# Antibody mutations along a strand and its flanking loops in Pam3 gp18

An exposed strand poses a mixed chemical problem. Its backbone offers hydrogen bonds that depend on precise geometry, while its polar and hydrophobic side chains sit close together and call for different partners. Here an antibody Fv faced such a strand, with its neighbouring loops, on the cyanophage baseplate Pam3 plug gp18 domain-containing protein. All structures and effects described were computed, and none was confirmed by experiment.

Target sequence: MGISTIPLRAIASQSVNVILAGQPCTIDLRQRGGRQYLSLSLNGTPICQGVLLVNRSAIVRAAYTGFIGDIAVIDTQGDDAPEYTGWGTRWFLAFNDAV

Starting Fv: VH: QVQLQESGPGLVKPSETLSLTCTVSGGGSDIGKFDWGWIRQPPGKGLEWIGSIDKKGRTNYNPSLKSRVTISVDTSKNQFSLKMNSMTAADTAVYYCARLFSVLLKTDYEGKNTLVDYWGQGTLVTVSS VL: QSALTQPPSVSGAPGQRVAISCTGSSANIGPEKYVHWYQQLPRTAPKLLIYGNELRYSGVPDRFSGSQSGTSASLVITGLQPEDEADYFCQSTDKNTGRLVFGTGTKVTVL

Predicted complex (target, then binder):
Amino acid sequence: MGISTIPLRAIASQSVNVILAGQPCTIDLRQRGGRQYLSLSLNGTPICQGVLLVNRSAIVRAAYTGFIGDIAVIDTQGDDAPEYTGWGTRWFLAFNDAV
Amino acid sequence: QVQLQESGPGLVKPSETLSLTCTVSGGGSDIGKFDWGWIRQPPGKGLEWIGSIDKKGRTNYNPSLKSRVTISVDTSKNQFSLKMNSMTAADTAVYYCARLFSVLLKTDYEGKNTLVDYWGQGTLVTVSS
Amino acid sequence: QSALTQPPSVSGAPGQRVAISCTGSSANIGPEKYVHWYQQLPRTAPKLLIYGNELRYSGVPDRFSGSQSGTSASLVITGLQPEDEADYFCQSTDKNTGRLVFGTGTKVTVL
């Protein structure tokens, strides 16, 4: 049990394939209008698409999707939405397997 | 969670063909969405990759075994299989089926970074008269 | 196909730190050629421990850590526990062939 950080680069758009609580996931981040949006797929199946990222808000939120845990942005320096230049220094994408 | 279970004979005579099946079940078990592999381990020794089959049906085999190995998928039974011809005593090993996952931590490429995220329990195959 | 090279064994007392090296060619280990680590307890199947050089698989304690530099990778266990006594294998994917390449294996003994 615990919280882990999903590794991101400080770039505007990226896609990562990682394993979260034994679940193979693709996370796609895209920049639009100065804001960061997240899409998540589990085992190749979309779970959520184009979720606007804000601080400390659970992204998946619904156990009925079959997804174990949840993802949230953590601002370590305030209460602001993530800016891509700050991934890995100010803003972190966290996974919690206990939700 | 996904579960992998090997089935097949534990004893094979020299020169005969080994036939093993891996049955995939549980959550995240759609065989068509992943790559699959076979790995063996002689008693008391290390792991040897036998080969893999990707989600498009393309195979990739260990060159030292390539002439003797066939890996195939049966999507209707959610199973994949290993056949290995011309077995010898040197082929005695625990055989594992495996689910393969390709890690991507950089957005622009290209070489696969494949791992085994789930292993079967393993089945000992002994080659003996 | 070449195996990745690991020491045959390492040992430590409970609470100590041990490190396991894994060395390969530039086709097997290097930038964007990630190393994964498996733990194999006696008479069991291997299980994924560390992947992508340094990412812990689910349920793996933070006393396990991984790193990669040049054509080498390292698995470090701090606070060594009796249950860590196992065989450990590194693994990469050959850039040229797409084939899985396993390390020679390291037995960790807890004294």
């Amino acid at each position: 049990m615990g919280i882990s950080t999903i590794p991101l680069r400080a770039i505007a758009s990226q896609s990562v394939n990682v394993i979260l609580a034994g679940q193979p996931c693709t996370i796609d981040l895209r920049q639009r209008g100065g804001r960061q949006y997240l899409s998540l797929s589990l085992n190749g199946t979309p779970i959520c698409q184009g979720v606007l990222l804000v601080n400390r808000s659970a992204i998946v939120r619904a156990a009925y999707t079959g997804f174990i845990g949840d993802i949230a942005v953590i601002d370590t320096q305030g209460d602001d939405a993530p800016e891509y230049t700050g991934w890995g220094t100010r803003w972190f994408l966290a996974f919690n397997d206990a939700v | 969670q996904v579960q992998l279970q090997e089935s097949g004979p534990g004893l094979v005579k020299p020169s005969e063909t080994l036939s093993l099946t891996c049955t995939v079940s549980g959550g995240g078990s759609d065989i068509g969405k992943f790559d699959w592999g076979w790995i063996r381990q002689p008693p008391g020794k290390g792991l040897e990759w036998i080969g893999s089959i990707d989600k498009k049906g393309r195979t990739n085999y260990n060159p030292s075994l390539k002439s003797r190995v066939t890996i195939s998928v049966d999507t209707s039974k959610n199973q994949f299989s290993l056949k290995m011809n011309s077995m010898t005593a040197a082929d005695t090993a625990v055989y594992y089926c495996a689910r393969l996952f390709s890690v991507l931590l950089k957005t622009d490429y290209e070489g696969k970074n494949t791992l085994v995220d789930y292993w079967g329990q393993g089945t000992l195959v002994t080659v003996s008269s | 196909q070449s195996a990745l090279t690991q020491p045959p064994s390492v040992s430590g007392a409970p609470g100590q730190r041990v490190a396991i090296s894994c060395t390969g060619s530039s086709a097997n280990i290097g930038p964007e050629k990630y190393v994964h680590w498996y733990q194999q307890l006696p008479r069991t199947a291997p299980k994924l421990l560390i992947y992508g050089n340094e990412l812990r698989y689910s349920g793996v304690p933070d006393r396990f850590s991984g790193s990669q530099s040049g054509t080498s990778a390292s698995l470090v266990i701090t606070g060594l526990q009796p249950e860590d006594e196992a065989d450990y294998f590194c693994q990469s994917t050959d850039k040229n062939t797409g084939r899985l390449v396993f390390g020679t294996g390291t037995k960790v003994t807890v004294l």

HC and LC mark the antibody's heavy and light chains, and residues without either prefix belong to the target. Numbering is sequential along each chain. Each variant was built from, and compared with, the current lead, meaning the best design up to that point.

## CDR-H3, CDR-H1 and the light-chain flank

The first variant combined HC S102Y, HC V103H and HC K106W in CDR-H3. The serine's backbone had hydrogen-bonded to target N17, the valine had grazed the same residue, and the lysine had lain against R9. The set was predicted to weaken binding greatly. No reliable placement on the target emerged, possibly because three bulky rings were more than the loop could accommodate.

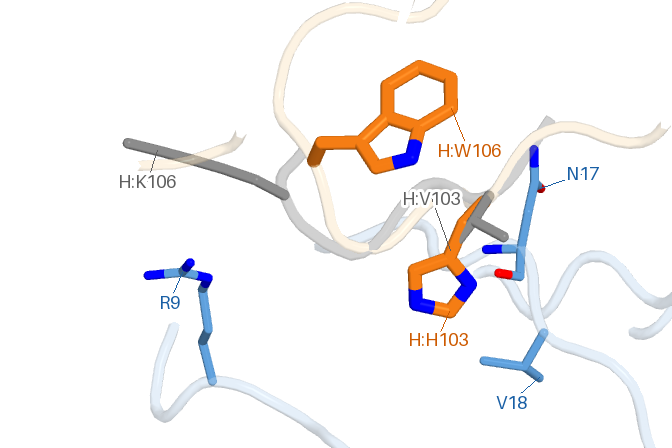
HC K106W and HC V103H are overlaid on the earlier pose near R9, N17 and V18, with old side chains gray, new ones orange and target residues blue. Each close-up shows one of several predicted models, with close polar atoms joined by dashes; the discussion ignores those that don't recur across predictions.

HC F34N was paired with LC Y51F. The CDR-H1 phenylalanine had rested against P24 and N43, while the framework tyrosine had both touched I19 and hydrogen-bonded to its backbone. Together the mutations were predicted to be very harmful, and the arrangement of the complex became uncertain. Losing either the nonpolar ring or the tyrosine hydroxyl could have been responsible.

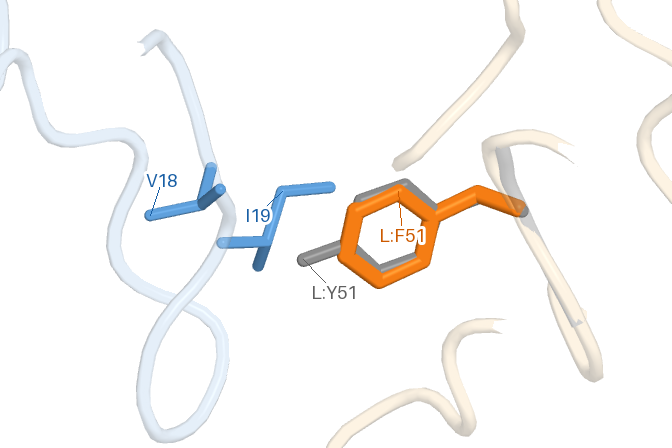
LC Y51F is overlaid on the earlier pose beside target V18 and I19.

Next came HC F34I, HC L104F and HC L105D. Besides the phenylalanine at P24 and N43, these replaced HC L104, which had packed against N17 and paired with it backbone to backbone, and HC L105, which had skimmed P7, R9 and V16 through V18. Predicted binding weakened sharply. The new contacts could not be assigned, but a carboxylate near proline and valines may have been costly to strip of water.

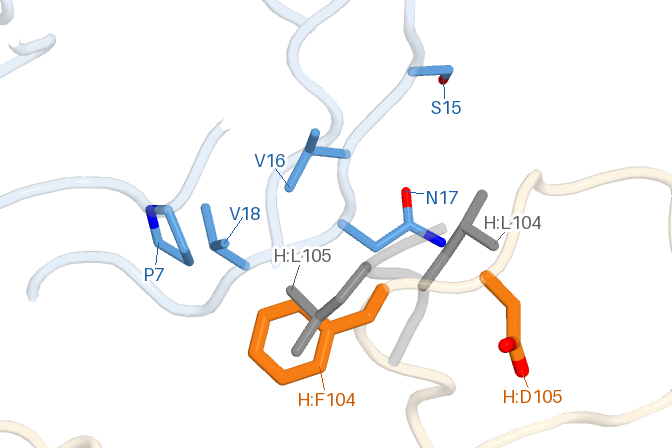
HC L104F and HC L105D appear with target P7, S15, V16, N17 and V18.

Another variant carried HC R99M, LC L55I and LC Y57I. The arginine had lightly contacted G22, P24 and N43; in CDR-L2, the leucine had met P7 and the tyrosine had covered I19 and G22. This combination was predicted to do substantial harm and gave no dependable binding geometry. Isoleucine branches close to the backbone and may have fitted CDR-L2 poorly, although the loss of arginine's polar tip was also a candidate.

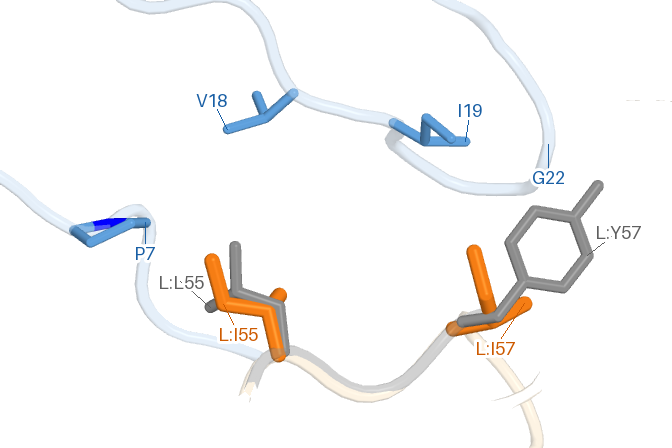
LC Y57I and LC L55I are superimposed on the earlier pose near target P7, V18, I19 and G22.

HC T107K, HC Y118A and LC Y57W changed both ends of the site. The threonine had sat against Q14 and S15, the HC tyrosine had hydrogen-bonded to the G22 backbone, and the LC tyrosine had contacted I19 and G22. The three were predicted to weaken binding. The antibody's position was unresolved, but alanine cannot make a side-chain hydrogen bond, which plausibly contributed.

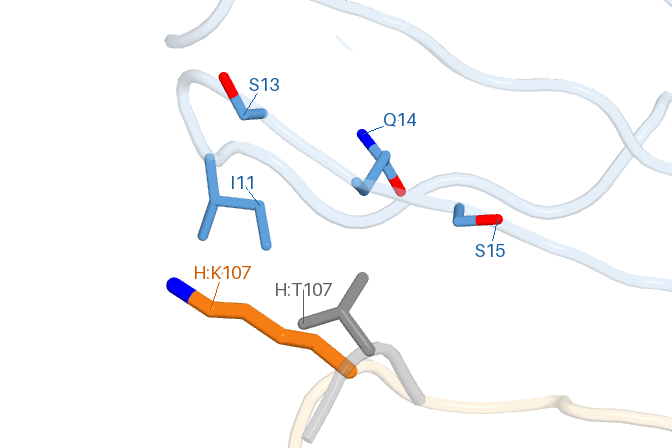
HC T107K is laid onto the earlier pose beside target I11, S13, Q14 and S15.

## The strand around N17 and I19

HC L104I and LC Y51F altered the leucine paired with N17 and the tyrosine bonded to the I19 backbone. The prediction was for much weaker binding, with no well-defined complex. Both mutations were chemically conservative, which suggested that a shifted branch point or a missing hydroxyl could matter greatly along this strand.

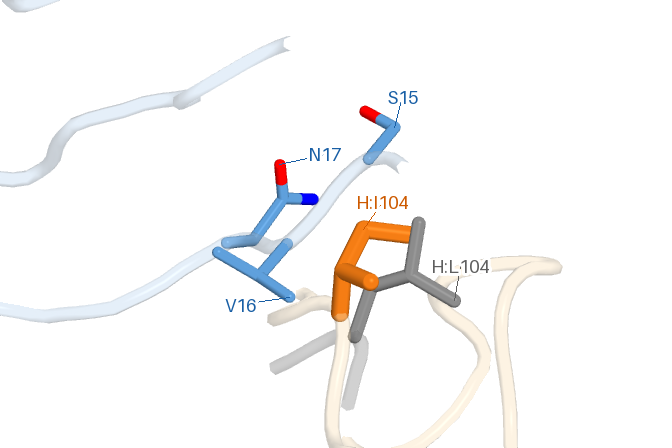
HC L104I is overlaid on the earlier pose with target S15, V16 and N17.

In the variant with HC F101G and HC Y118F, the original phenylalanine had spanned N17, V18, I19 and P24, and the tyrosine had bonded to the backbone of G22. The pair was predicted to be harmful. No trustworthy contacts could be read from it. Glycine probably left a largely hydrophobic patch uncovered, while the new phenylalanine lacked a hydroxyl to offer G22.

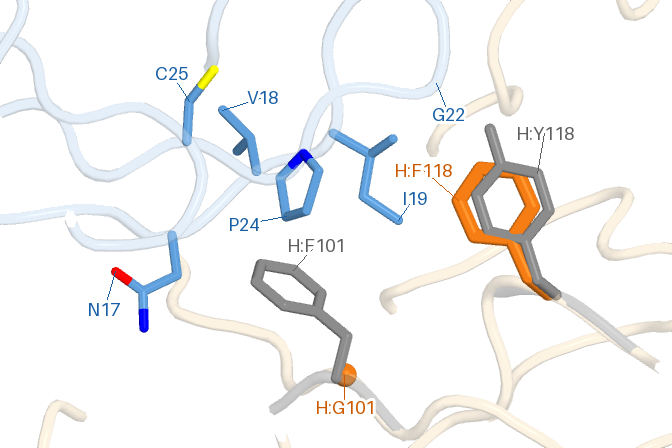
HC F101G and HC Y118F are set on the earlier pose among target N17, V18, I19, G22, P24 and C25.

HC F101T and LC Y51E replaced two rings that had both contacted I19, the first also reaching N17, V18 and P24. They were predicted to weaken binding severely, and the Fv could not be placed with confidence. A small polar residue and an acid were probably poor companions for the target's isoleucine.

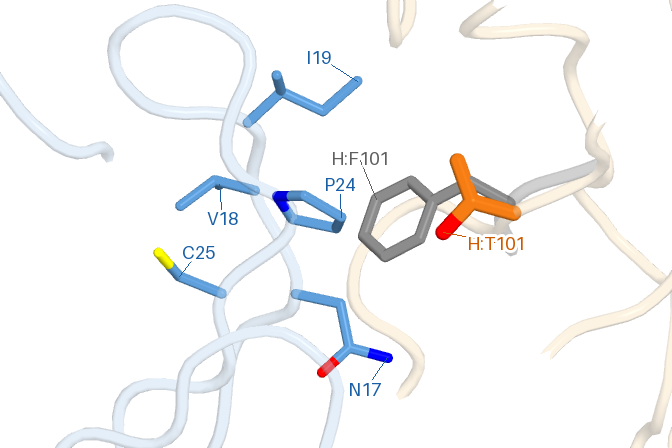
HC F101T is shown on the earlier pose with target N17, V18, I19, P24 and C25.

HC L115Y, HC Y118N and LC Y51F followed. The leucine had leaned on I19, and the two tyrosines had bonded to the backbones of G22 and I19, respectively. This set was predicted to be strongly harmful and left the binding mode undetermined. Every variant that replaced LC Y51 fared very badly, pointing to a role for its hydroxyl, though that position was never mutated alone.

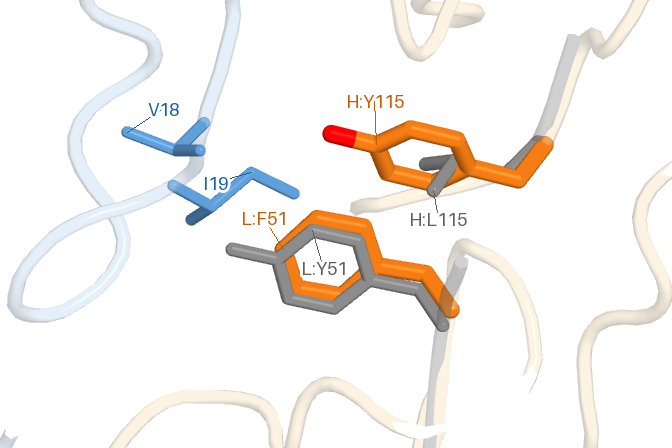
LC Y51F and HC L115Y are overlaid on the earlier pose around target V18 and I19.

HC L104N, HC T107V and LC Y57M were made together. The leucine had paired with N17, the threonine had touched Q14 and S15, and the tyrosine had lain over I19 and G22. The variant was predicted to strengthen binding greatly and became the current lead, carrying all three mutations forward.

The antibody shifted on the target. HC N104 kept the backbone pairing with N17, added a side-chain hydrogen bond to that residue's backbone and packed against V16. HC V107 now lay against P7, L8 and R9, while LC M57 retained contact with I19. Elsewhere, HC V2 reached N43, the HC G28 backbone bonded to T45, and HC K33 traded its bond to T45 for one to the G44 backbone. HC F34 left P24, and HC L115 drew back from I19.

Asparagine's short amide probably suited the exposed backbone, and exchanging threonine's hydroxyl for a methyl may have favored the proline and leucine of the adjacent loop. The gain could not be credited to any single mutation.

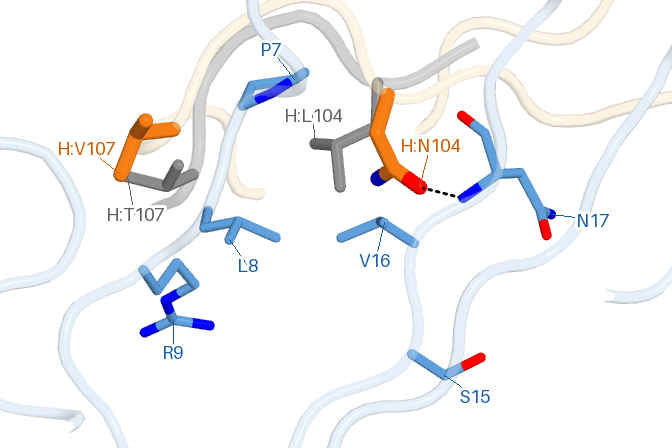
HC L104N and HC T107V appear with target P7, L8, R9, S15, V16 and N17, with the old binder laid onto the new pose.

## The N43 loop, P24 and the adjoining strand

HC G32S and HC F34L both fell in CDR-H1. In the current lead, the glycine had no consistent target contact and the phenylalanine rested on N43 and G44. The mutations were predicted to weaken binding.

The pose moved, and HC L34 touched only N43. The contact of HC V2 with N43 disappeared, as did the bonds from HC G28 to T45 and HC K33 to G44. New CDR-H3 packing against N17, R9 and Q14 apparently did not compensate. Serine may have restricted a loop shape that glycine allowed, but its effect was not isolated.

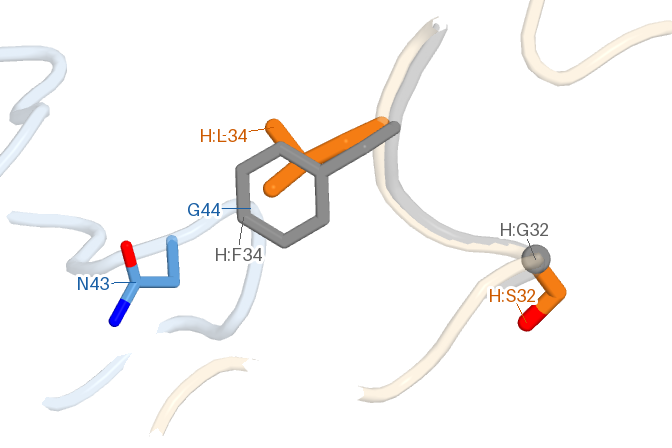
HC F34L and HC G32S are shown with target N43 and G44, with the old binder laid onto the new pose.

HC F101E and HC N104T replaced the ring spanning N17, V18, I19 and P24 and the asparagine bonded to the N17 backbone. A large weakening of binding was predicted, and no credible docked arrangement was found. Glutamate would have brought charge to a mostly nonpolar patch, and threonine may have been too short to reproduce the amide's hydrogen bond.

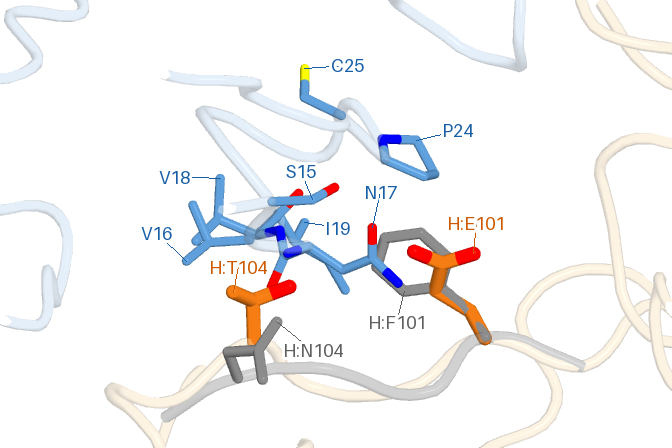
HC N104T and HC F101E are overlaid on the earlier pose along target S15 through I19, P24 and C25.

The next variant held HC I31V, HC N104Q and HC D117A. The isoleucine had made no lasting target contact, the asparagine had engaged V16 and N17, and the aspartate had only brushed P24. These were predicted to be highly harmful. The structure was too uncertain to show why, although glutamine's extra methylene could have moved the amide out of register with the strand.

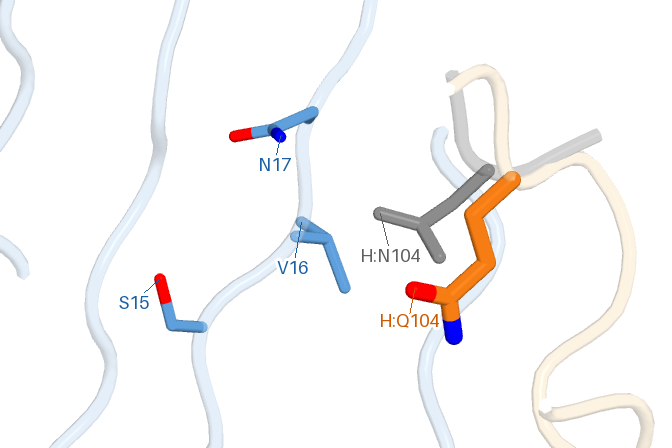
HC N104Q is placed on the earlier pose next to target S15, V16 and N17.

HC F34L was then combined with HC D117I, replacing the phenylalanine on N43 and G44 and the aspartate at the fringe of P24. This pair was predicted to be helpful, and both mutations passed into the current lead.

HC I117 packed against P24, as did its neighbour HC Y118. HC L34 kept contact with N43, although HC G28 lost its bond to T45 and HC K33 let go of G44. Since HC F34L had also appeared in a losing variant, the likelier source of the gain was the exchange of an acid for a hydrocarbon beside the proline ring. Neither mutation was tested alone, so this remained an inference.

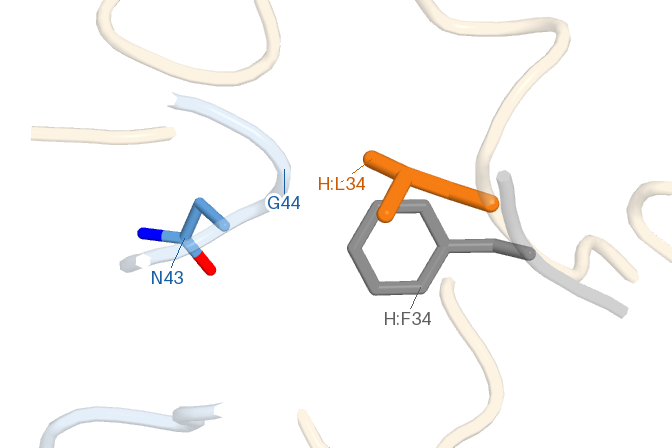
HC F34L is shown beside target N43 and G44.

## CDR-H3 and the rim of the site

HC V103R, HC Y118G and LC S58N came next. The valine had sat loosely by N17, V18 and I19, and the serine by A21 and G22, whereas the tyrosine had packed against P24 and hydrogen-bonded to N43. Binding was predicted to weaken markedly, with no settled orientation for the Fv. Glycine could supply neither of the tyrosine's interactions, and arginine may have crowded the strand.

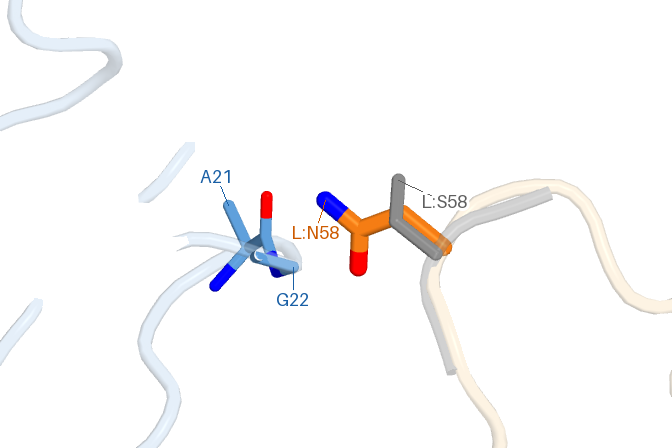
LC S58N is superimposed on the earlier pose near target A21 and G22.

HC S102D and LC E54D changed a serine whose backbone had bonded to N17 and a glutamate with no persistent target contact. The variant was predicted to be harmful. HC D102 preserved the backbone bond and LC D54 still had no steady partner on the target, so the contacts did not explain the result.

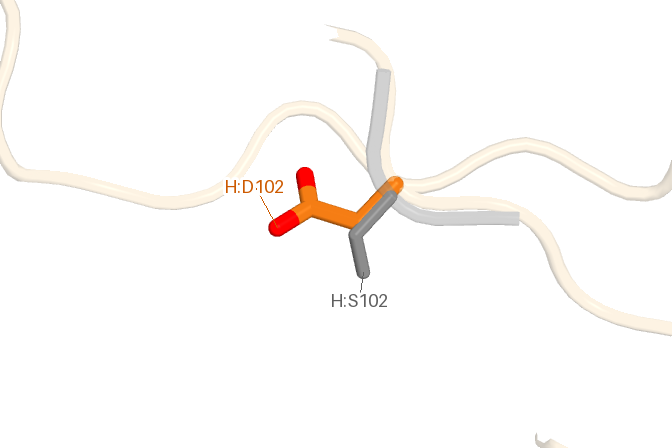
HC S102D is shown with no target residue near enough to be drawn.

HC G28L, HC N104R and HC V107I formed another set. The glycine had scarcely reached N43, the asparagine had packed against V16 and N17 while bonding to the N17 backbone, and the valine had covered P7, L8 and R9. The mutations were predicted to weaken binding by a wide margin.

HC R104 kept the backbone pairing and packing with N17 and formed hydrogen bonds to S15, but lacked asparagine's side-chain bond to the N17 backbone. HC I107 only grazed R9. HC L28 met N43, while HC V2 lost that contact; HC I117 gained I19, and HC Y118 exchanged P24 and N43 for the G22 backbone. The added interactions seemed to be worth less than those they displaced.

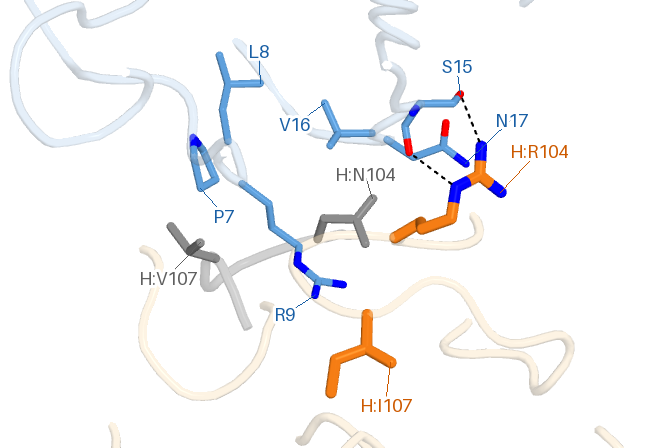
HC N104R and HC V107I appear with target P7, L8, R9, S15, V16 and N17.

HC L34G and HC L115D replaced one leucine that had rested on N43 and another at the edge of I19. The pair was predicted to be very harmful, and its contacts could not be established. Glycine may have left a gap at N43, while aspartate would have put a charge near the hydrophobic I19.

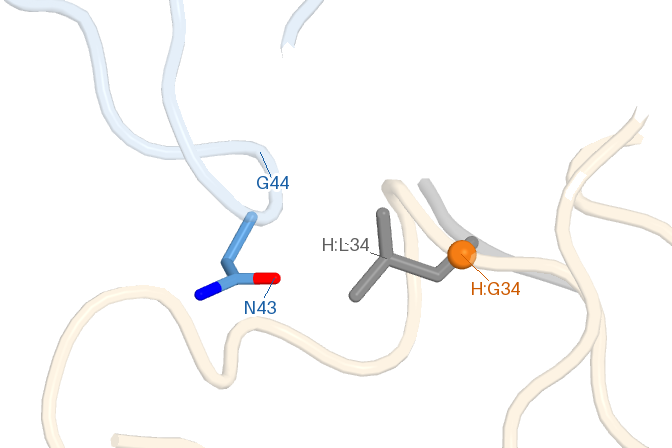
HC L34G is overlaid on the earlier pose by target N43 and G44.

## The interface as a whole

The best design overall carried HC F34L, HC L104N, HC T107V, HC D117I and LC Y57M. Together these were predicted to strengthen binding greatly over the starting Fv, and the interface was modelled with confidence.

Final Fv: VH: QVQLQESGPGLVKPSETLSLTCTVSGGGSDIGKLDWGWIRQPPGKGLEWIGSIDKKGRTNYNPSLKSRVTISVDTSKNQFSLKMNSMTAADTAVYYCARLFSVNLKVDYEGKNTLVIYWGQGTLVTVSS VL: QSALTQPPSVSGAPGQRVAISCTGSSANIGPEKYVHWYQQLPRTAPKLLIYGNELRMSGVPDRFSGSQSGTSASLVITGLQPEDEADYFCQSTDKNTGRLVFGTGTKVTVL

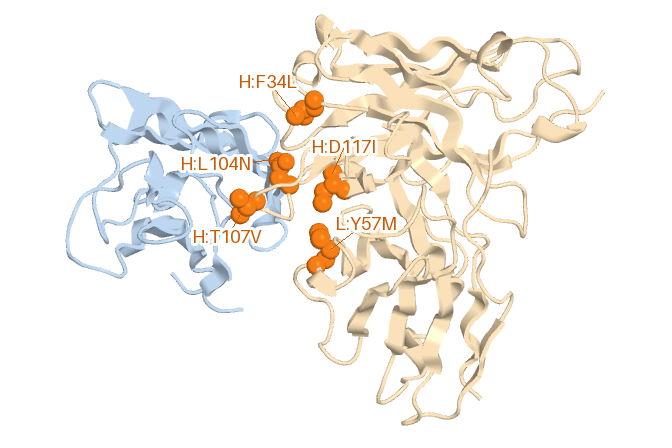
The whole final complex is shown with the target pale blue, the binder pale orange and the side chains that differ from the start as orange spheres.

The predictions favored hydrogen bonds along the target strand, surrounded by nonpolar packing. At N17, this meant the backbones of HC S102 and HC N104 together with the short amide of that asparagine. Around I19, it meant an aromatic ring at HC F101, a ring with a hydroxyl at LC Y51 and a flexible hydrophobe at LC M57. On the flanks, the preferred design placed a compact HC V107 against P7, L8 and R9, and an aliphatic HC I117 against P24. HC R99 and HC Y118 each packed against P24 and hydrogen-bonded to N43, which HC V2 and HC L34 also touched, while the HC G27 backbone bonded to T45.

The predictions disfavored acids near the strand's hydrophobic residues, removal of the HC F101 ring, loss of either interface tyrosine, and other side chains in place of HC N104, even the closely related glutamine. Because the mutations always came in groups, these preferences were better supported as a pattern than as rules for single positions.